# Exploring swaps in a minibinder against a TPM domain-containing protein

The target is a TPM domain-containing protein from an unclassified Novosphingobium.

Target sequence: MKFRGFAGLLLGASLLMTLGCKGDADATGAPFAASTEQPSGAPLTLQGRVNDAAGALTSDAEERLTRLSEALERTTGHQLVVVTTPSLGEKTISDYTRELGNRWGIGRKGVNDGIIVLVAPRERGARIEIGKGMTEQLPDTVCSEIMEQEMVPHFRRGDYDGGLEAGVSALIARLH

Starting binder sequence: SSPSLFGWRGGDEDLTEEEREELLEAALRDAREEAYMEQVRELERILRENPNLSEEERREIEAQIKELRSKARQIEWE

Here is the predicted structure of the unmutated complex.
Amino acid sequence: MKFRGFAGLLLGASLLMTLGCKGDADATGAPFAASTEQPSGAPLTLQGRVNDAAGALTSDAEERLTRLSEALERTTGHQLVVVTTPSLGEKTISDYTRELGNRWGIGRKGVNDGIIVLVAPRERGARIEIGKGMTEQLPDTVCSEIMEQEMVPHFRRGDYDGGLEAGVSALIARLH
Amino acid sequence: SSPSLFGWRGGDEDLTEEEREELLEAALRDAREEAYMEQVRELERILRENPNLSEEERREIEAQIKELRSKARQIEWE
């Protein structure tokens, strides 16, 4: 009797889910299978060393950036993650990046050596977030110079591949 | 590879006094950086809207922008 009552309720809920444009099993394989717009409050999920949520990177650039991050971790132990976001929402880029890094736990506990390179193409902003264990090796002036000289010229022309590869390579060069 | 914490946690977790102090200092640093960037935006607006500035005045404003940018780990472009 409980299952029959719940089954009726589940059928009603299933109908609502179907009407609500549920994206689960129905969205697979379609070219316009929505990247359903994420609610503005939904956090990005960690996918790997490169997280191209804005769709700004080619797959070749994602592979190259991943290998750079892997090589850095292998040689130094430092964890570097690249992020493109479709929107900062109502947050400042500093709050957005810090909250992301804290949620994802980038860097080694007690070492505080996490590095996040974030780009927000919509807002035309970028940030290099570092754990406090990195401040001697990556002082603010160095991070600022890398962004201004290596990254922004590419970003101005919409070349996120080139800008992120140049910026990450410059950061890595400072850490060896 | 397993990521580690930066040391900030939302919600009801028990933080040590040292962890709480570190999170406060990070938030204060972020607020200062946003203030520097706001000043950069204003100075850039002045350069854009005043093409008749003397070369010396332009260099002074550009030097201020460079100084303010050097204090931040973020950037914006046009």

All structures and binding outcomes described here are computed predictions rather than measurements.

## P3K, L5P and E76Y

Problem: In the starting binder, the first parent sequence, loop residues P3 and L5 have no lasting target contact, and strand residue E76 grazes target R124 and G125. How does binding shift, if at all, with P3K, L5P and E76Y?

Solution: Predicted binding shifts downward, so the parent sequence stays. The binder repositions, with Y76 against target I93 and G125, K3 brushing target E73, and P5 still free. These added contacts do not explain the decline.

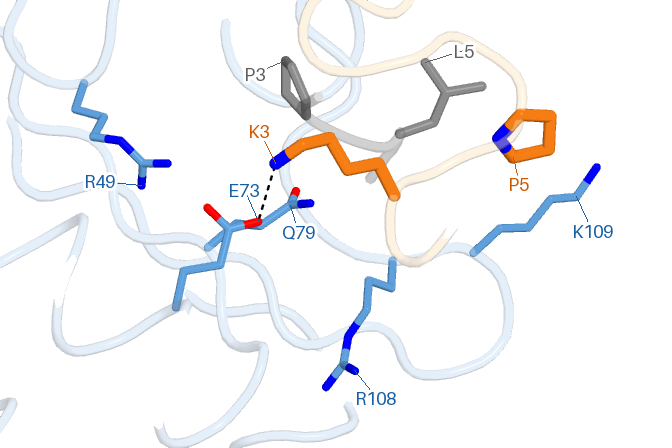
L5P and P3K near target E73, R108 and K109, with the old binder laid onto the new pose, old side chains in gray, new ones in orange and target residues in blue. Throughout, dashed lines are the polar contacts of just the one model drawn; the description keeps to bonds found in a majority of the models.

## P3S and Q74E

Problem: Binder P3 has no stable partner, while Q74, on the strand, rests against target I93 and R127 and hydrogen bonds to the latter. Are P3S and Q74E tolerated without loss of affinity?

Solution: No, much of the predicted affinity is lost, and the variant is dropped. It cannot be placed reliably on the target. Glutamate might seem a good match for target R127, but burying a charge beside hydrophobic I93 may cost more than it returns.

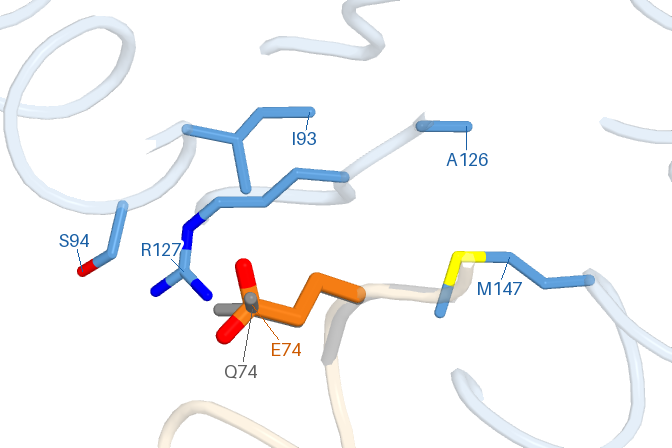
Q74E with target I93, A126 and R127.

## D30K, Q74E and E78V

Problem: D30, in the binder's first helix, forms salt bridges with target R98 and R127. Binder Q74 lies on target I93 and R127, and the terminal E78 skims target R124 and R156. Good or bad for binding: D30K, Q74E and E78V?

Solution: Very bad, by prediction, and the parent sequence stands. No trustworthy pose emerges. Lysine would plausibly repel the arginines that aspartate attracts, though its effect cannot be separated from the other swaps.

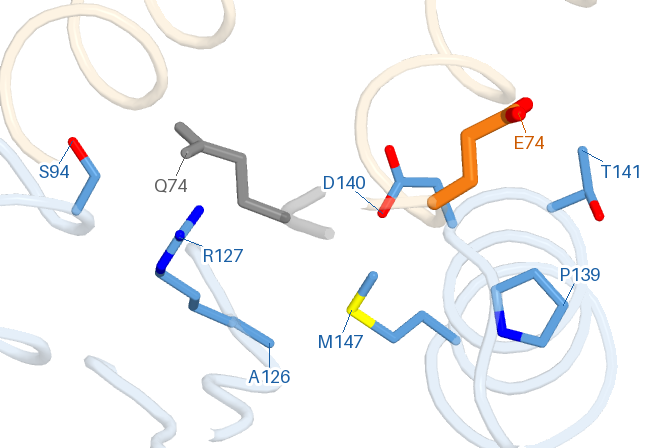
Q74E overlaid on the earlier pose, near target S94, A126 and R127.

## S70N and R73E

Problem: S70, in the binder's second helix, lightly touches target D140, T141 and S144. Binder R73, just before the strand, hydrogen bonds to the backbone of target I128, forms salt bridges with E129 and D140, and lies against I130 and C143. What would you expect from S70N and R73E?

Solution: Expect much weaker binding, likely. The variant has no dependable placement and is discarded. Reversing the charge at binder position 73 probably turns attraction to the target's acidic residues into repulsion.

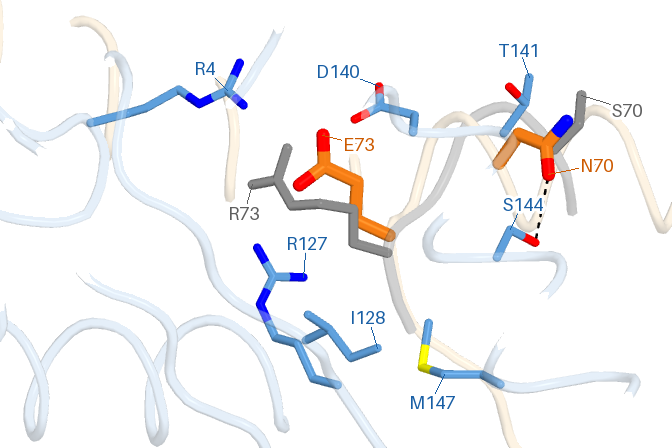
R73E and S70N with target I128, D140, T141 and S144.

## F6Y, I75F and W77F

Problem: Binder F6 leans on target I106. Binder I75 and W77 pair their backbones with target A126 and R124, while their side chains cover a patch including target M147, V152 and F155. Is the F6Y, I75F and W77F variant a stronger binder than the parent sequence?

Solution: No, it is predicted to be far weaker, with no convincing pose, and is set aside. Hydrophobic character alone may not satisfy this patch: phenylalanine is bulkier than isoleucine and smaller than tryptophan, so it could crowd one site and underfill the other.

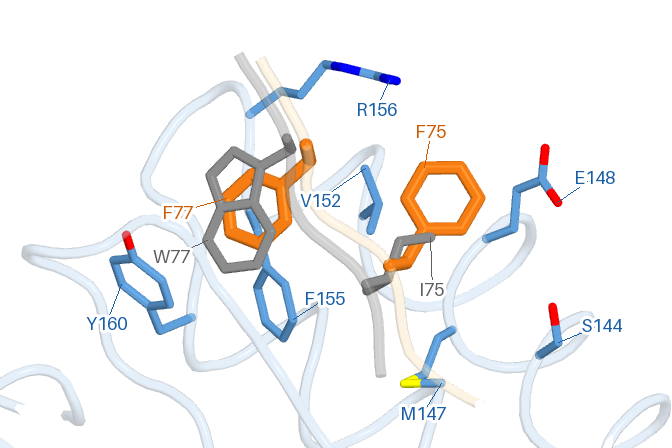
W77F and I75F overlaid on the earlier pose, near target M147, V152 and F155.

## S70N, Q74L and I75L

Problem: Binder S70 grazes the target around T141, binder Q74 contacts target I93 and R127, and binder I75 nestles against target M147, E148 and V152. Do S70N, Q74L and I75L hurt or help binding?

Solution: They hurt predicted binding badly and are not kept. The modelled placement is uncertain. Leucine lacks the beta branching that suits isoleucine to a strand, so I75L may loosen the backbone pairing, but any of these swaps could contribute.

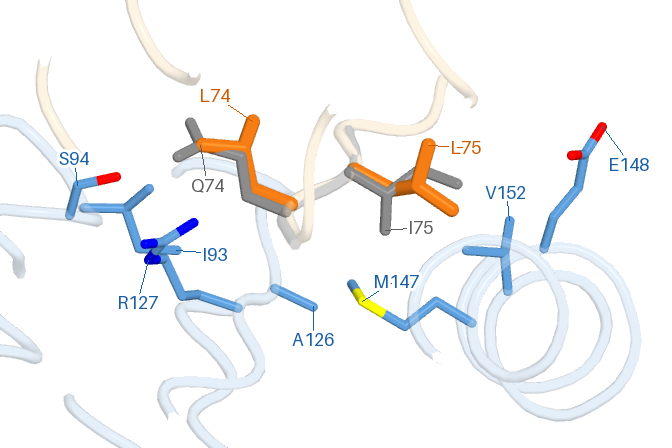
I75L and Q74L with target I93, R127, M147 and V152.

## S4D, K71D and E76Y

Problem: Binder S4 has no regular partner, K71 in the second helix brushes target D140, and binder E76 just reaches target R124 and G125. Can you tell how binding shifts, if at all, with S4D, K71D and E76Y?

Solution: It shifts sharply downward in the prediction, leaving the parent sequence in place. No reliable contacts can be read. One possible cause is that K71D puts a negative charge near target D140.

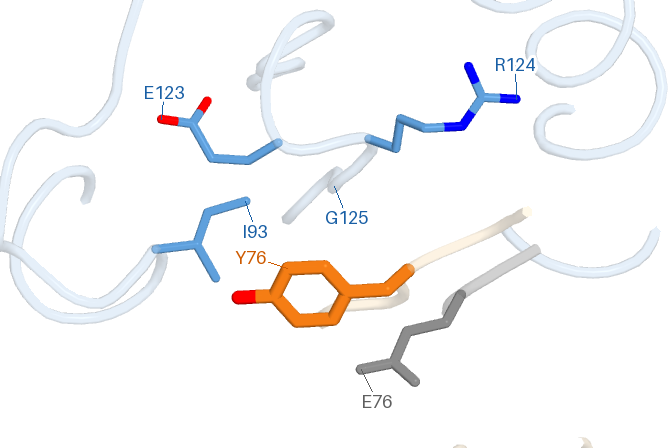
E76Y with target I93, R124 and G125.

## S4I, R73M and E76D

Problem: Binder S4 is unengaged and E76 is marginal to the interface, whereas R73 bonds with target I128, E129 and D140. Does the binder tolerate S4I, R73M and E76D without losing affinity?

Solution: No, computed affinity falls steeply, the pose is unresolved, and the swaps are dropped. Methionine is long but cannot supply arginine's salt bridges, which suggests that filling the space at position 73 is not enough.

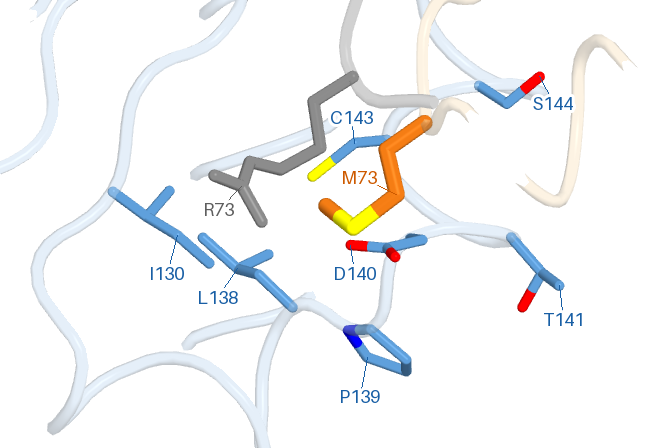
R73M overlaid on the earlier pose, near target I130, D140 and C143.

## E34F, R69A and E76I

Problem: E34, in the binder's first helix, sits against target T92 and hydrogen bonds to S94. R69, in its second helix, makes a backbone hydrogen bond to target S144, and binder E76 skims target R124 and G125. Are E34F, R69A and E76I good or bad for binding?

Solution: Bad, by a wide predicted margin, so none is retained. The variant finds no credible pose. Phenylalanine cannot reproduce glutamate's hydrogen bond to target S94, which may account for part of the loss.

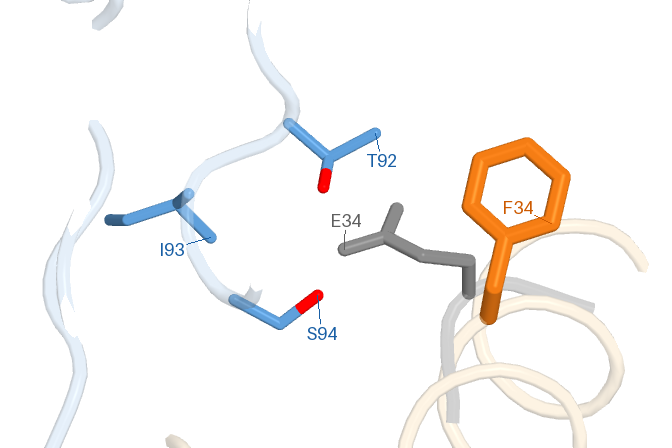
E34F overlaid on the earlier pose, near target T92, I93 and S94.

## P3S, W8F and R69M

Problem: Binder P3 and W8 make no persistent contact, while R69 has its backbone hydrogen bond to target S144. What would you expect if P3S, W8F and R69M were applied?

Solution: Expect far weaker binding, probably, and the parent sequence stays. The binder's placement becomes doubtful. R69M is the natural suspect, perhaps because it removes positive charge near an acidic part of the target, but a backbone contact does not by itself explain a need for arginine.

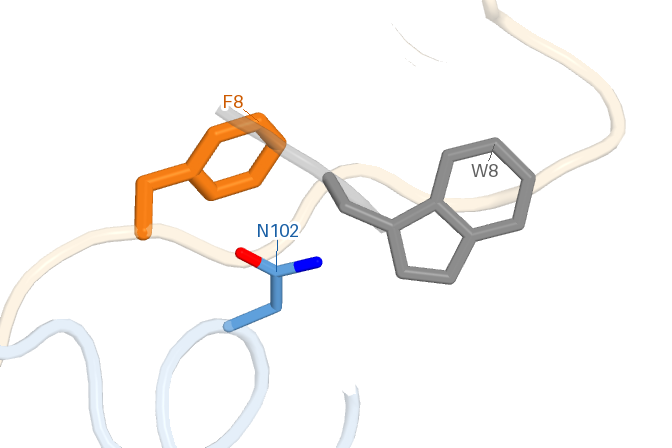
W8F overlaid on the earlier pose, near target N102.

## R9N and A27Q

Problem: Neither R9, in the binder's opening loop, nor A27, in its first helix, touches the target consistently. Does the R9N and A27Q variant bind more strongly than the parent sequence?

Solution: Yes, it is predicted to be stronger and becomes the parent sequence. N9 remains free, and Q27 only grazes target R98. As the pose shifts, hydrogen bonds form from binder E33, S70 and A72 to target S94, T141 and R127, respectively. Binder D30 loses its salt bridge to target R127 but escapes the like charge of E129, and binder E22 stops packing against target K132. The gain may come from this resettling, and neither swap can be credited alone.

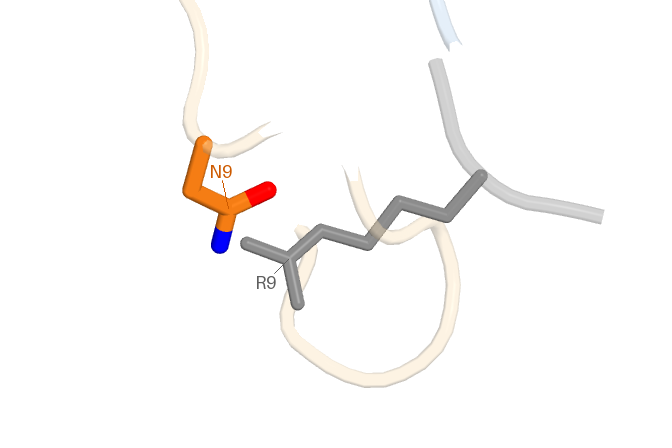
R9N, with the old binder laid onto the new pose and no target residue near enough to draw.

## Q64M, W77Q and E78Q

Problem: Q64, in the binder's second helix, brushes the target's F6, and binder E78 skims target R124 and R156. Binder W77 spreads across target R124, G125, A126, V152, F155 and R156. Would Q64M, W77Q and E78Q hurt or help?

Solution: They hurt modelled binding severely and are rejected. No pose is well supported. A smaller, polar glutamine probably cannot replace the broad indole ring over target V152 and F155.

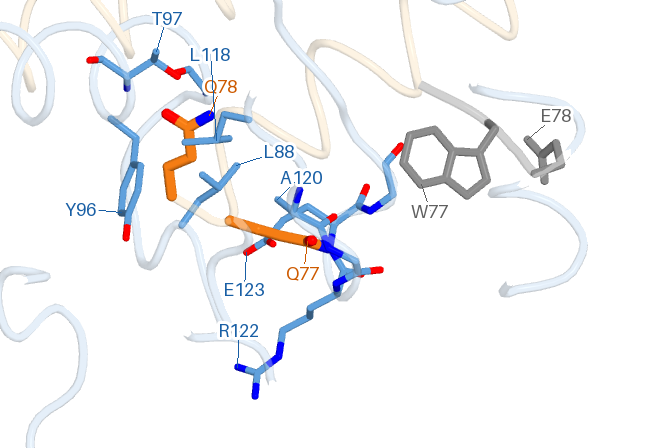
W77Q and E78Q overlaid on the earlier pose, near target I93, P121 and R124.

## P3S, L5G and F6G

Problem: In the current parent sequence, P3 is free, L5 grazes target G101 and E129, and binder F6 rests on target G101, I106, E129 and I130. Which way, if any, does binding shift with P3S, L5G and F6G?

Solution: Predicted binding shifts upward, and these swaps are carried forward. None of the new residues holds on to the target. The binder moves again, restoring the salt bridge from its D30 to target R127 and the hydrogen bond from its E34 to target S94. The recently gained hydrogen bonds of binder E33, S70 and A72 disappear, and E33 again nears the like charge of target D140. Releasing the loop may let the first helix settle more favorably.

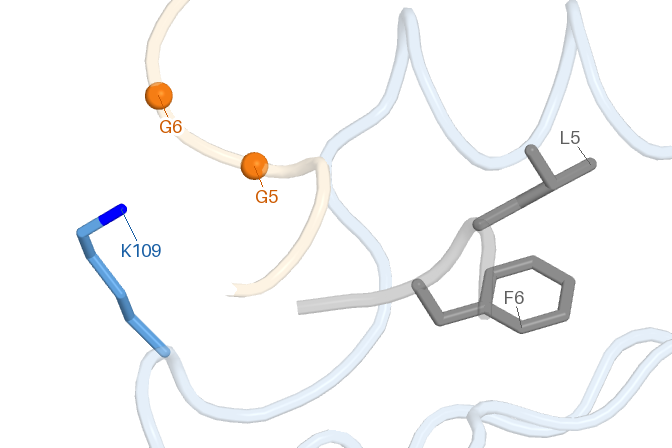
F6G and L5G near target K109, with the old binder laid onto the new pose.

## S4G, W8F and Q74I

Problem: Binder S4 has no partner, and W8 now lies against target N102 and G105. Binder Q74 still contacts target I93 and hydrogen bonds to R127. Are S4G, W8F and Q74I tolerated without loss of affinity?

Solution: Yes, and predicted affinity even improves, making this variant the parent sequence. G4 and F8 have no lasting contacts, while I74 stays against target I93 and R127 without the hydrogen bond. In the adjusted pose, binder E34 gains a hydrogen bond to target T92, binder R73 gains a backbone hydrogen bond to target R127, and binder I75 trades packing against target E148 for A126. Isoleucine plausibly suits both the strand and its hydrophobic neighbor, though the loop swaps may share the credit.

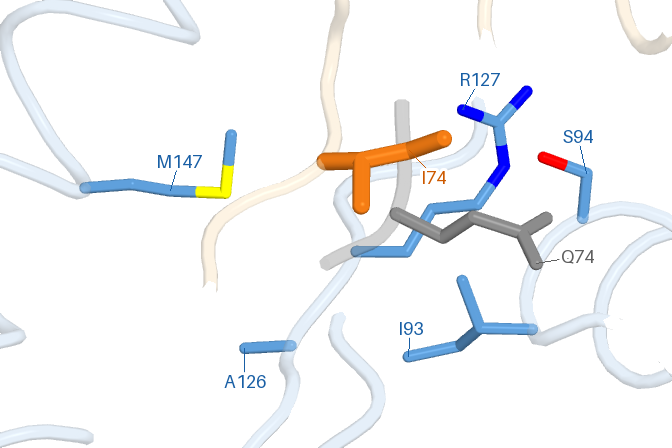
Q74I with target I93, A126 and R127.

## F8L, A26L and R69D

Problem: Binder F8 is unengaged, A26 in the first helix just reaches target R98, and binder R69 makes a backbone hydrogen bond to target S144. Good or bad for binding: F8L, A26L and R69D?

Solution: Very bad in the prediction, so the parent sequence stays. None of the new residues keeps a target contact, and the pose slips, undoing the latest gains at binder E34, R73 and I75. Aspartate at position 69 may be unwelcome near the target helix carrying D140 and E148.

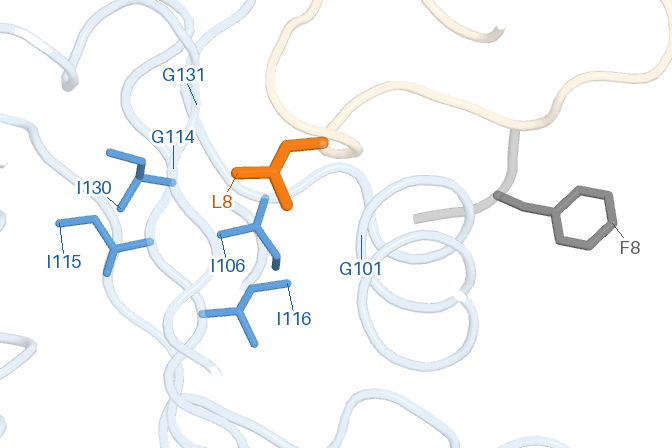
F8L near target G101, I106 and I130, with the old binder laid onto the new pose.

## E19I, L23P and D30H

Problem: Along the binder's first helix, E19 is free, L23 brushes target R98 and N102, and binder D30 forms salt bridges with target R98 and R127. What would you expect of E19I, L23P and D30H?

Solution: Expect much weaker binding, in all likelihood, and the variant is dropped. I19 and P23 make no stable contact. H30 lies against target S94 and R98 and hydrogen bonds to R98, but the salt bridges are gone. The shifted pose adds target V119 and Y160 to binder W77's partners, while binder E34 and R73 lose their hydrogen bonds to target T92 and R127. Both the lost charge and a helix-disrupting proline could be responsible.

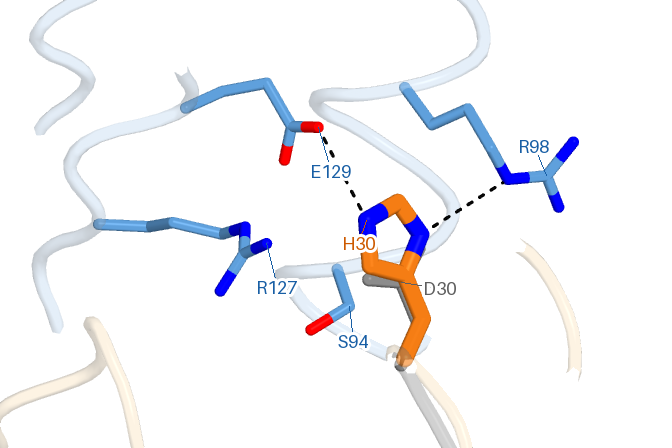
D30H with target S94, R98, R127 and E129.

## G6F, D30S and I74E

Problem: Binder G6 has no partner, D30 pairs with target R98 and R127, and binder I74 sits on target I93 and R127. Is the G6F, D30S and I74E variant stronger than the parent sequence?

Solution: No, it is modelled as far weaker, lacks a reliable pose and is not adopted. Likely costs include the loss of salt bridges with serine and a charge beside target I93, while phenylalanine may also undo the loop's release.

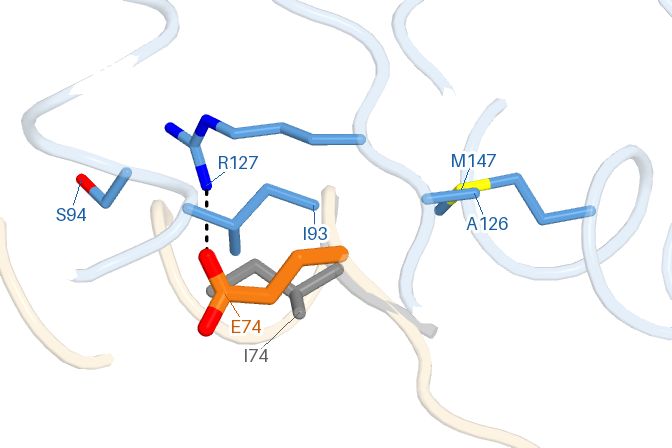
I74E with target I93, A126 and R127.

## D30N and E34L

Problem: Binder D30 touches target S94 and forms salt bridges with R98 and R127, while binder E34 hydrogen bonds to target T92 and S94. Do D30N and E34L help or hurt binding?

Solution: They hurt predicted binding greatly, and the parent sequence stands. The binder adopts a different pose, with N30 against target R98 and L34 only skimming target S94, D95 and R98. Removing these carboxylates probably frees the first helix from its polar anchors.

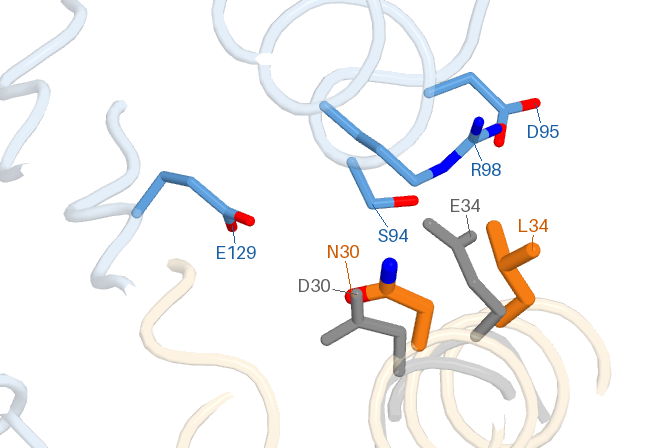
E34L and D30N near target S94, D95 and R98, with the old binder laid onto the new pose.

## What this target wants from a binder

The best design carries P3S, S4G, L5G, F6G, W8F, R9N, A27Q and Q74I. It is predicted to bind far better than the starting binder, with a confidently modelled interface.

Final binder sequence: SSSGGGGFNGGDEDLTEEEREELLEAQLRDAREEAYMEQVRELERILRENPNLSEEERREIEAQIKELRSKARIIEWE

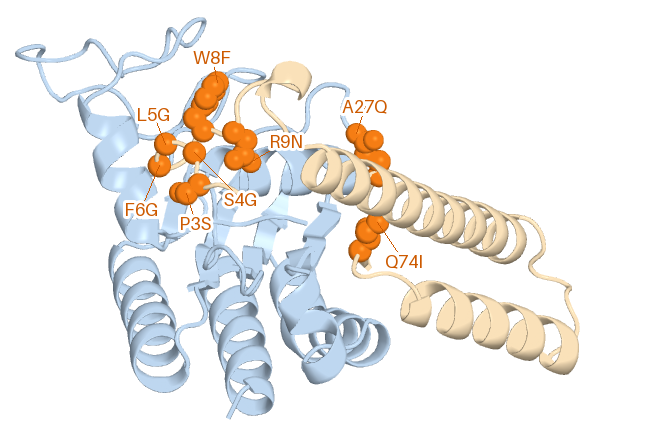
The whole final complex, with the target in pale blue, the binder in pale orange and side chains that differ from the start as orange spheres.

The predictions favor a binder whose residues 73 to 77 pair, backbone to backbone, with the target strand from R124 to I128. Along that segment they favor arginine at 73 to reach target D140, an uncharged residue such as isoleucine at 74 against target I93 and R127, isoleucine at 75 against target M147 and V152, and tryptophan at 77 over target V152 and F155.

In the binder's helices, they favor aspartate at 30 for target R98 and R127, glutamate at 34 for target T92 and S94, and keeping arginine at 69. Binder E22 and E33 add salt bridges to target K132 and R127, although neither is varied here. The opening loop appears not to need a grip on the target, and small residues suit positions 3 to 6.

The predictions argue against glutamate at 74, loss of the acids at 30 and 34 or the arginines at 69 and 73, proline within the first helix, and even conservative swaps at 75 and 77. Every variant that replaces E76 also fares worse. Because all variants combine swaps, these preferences for single positions remain inferences.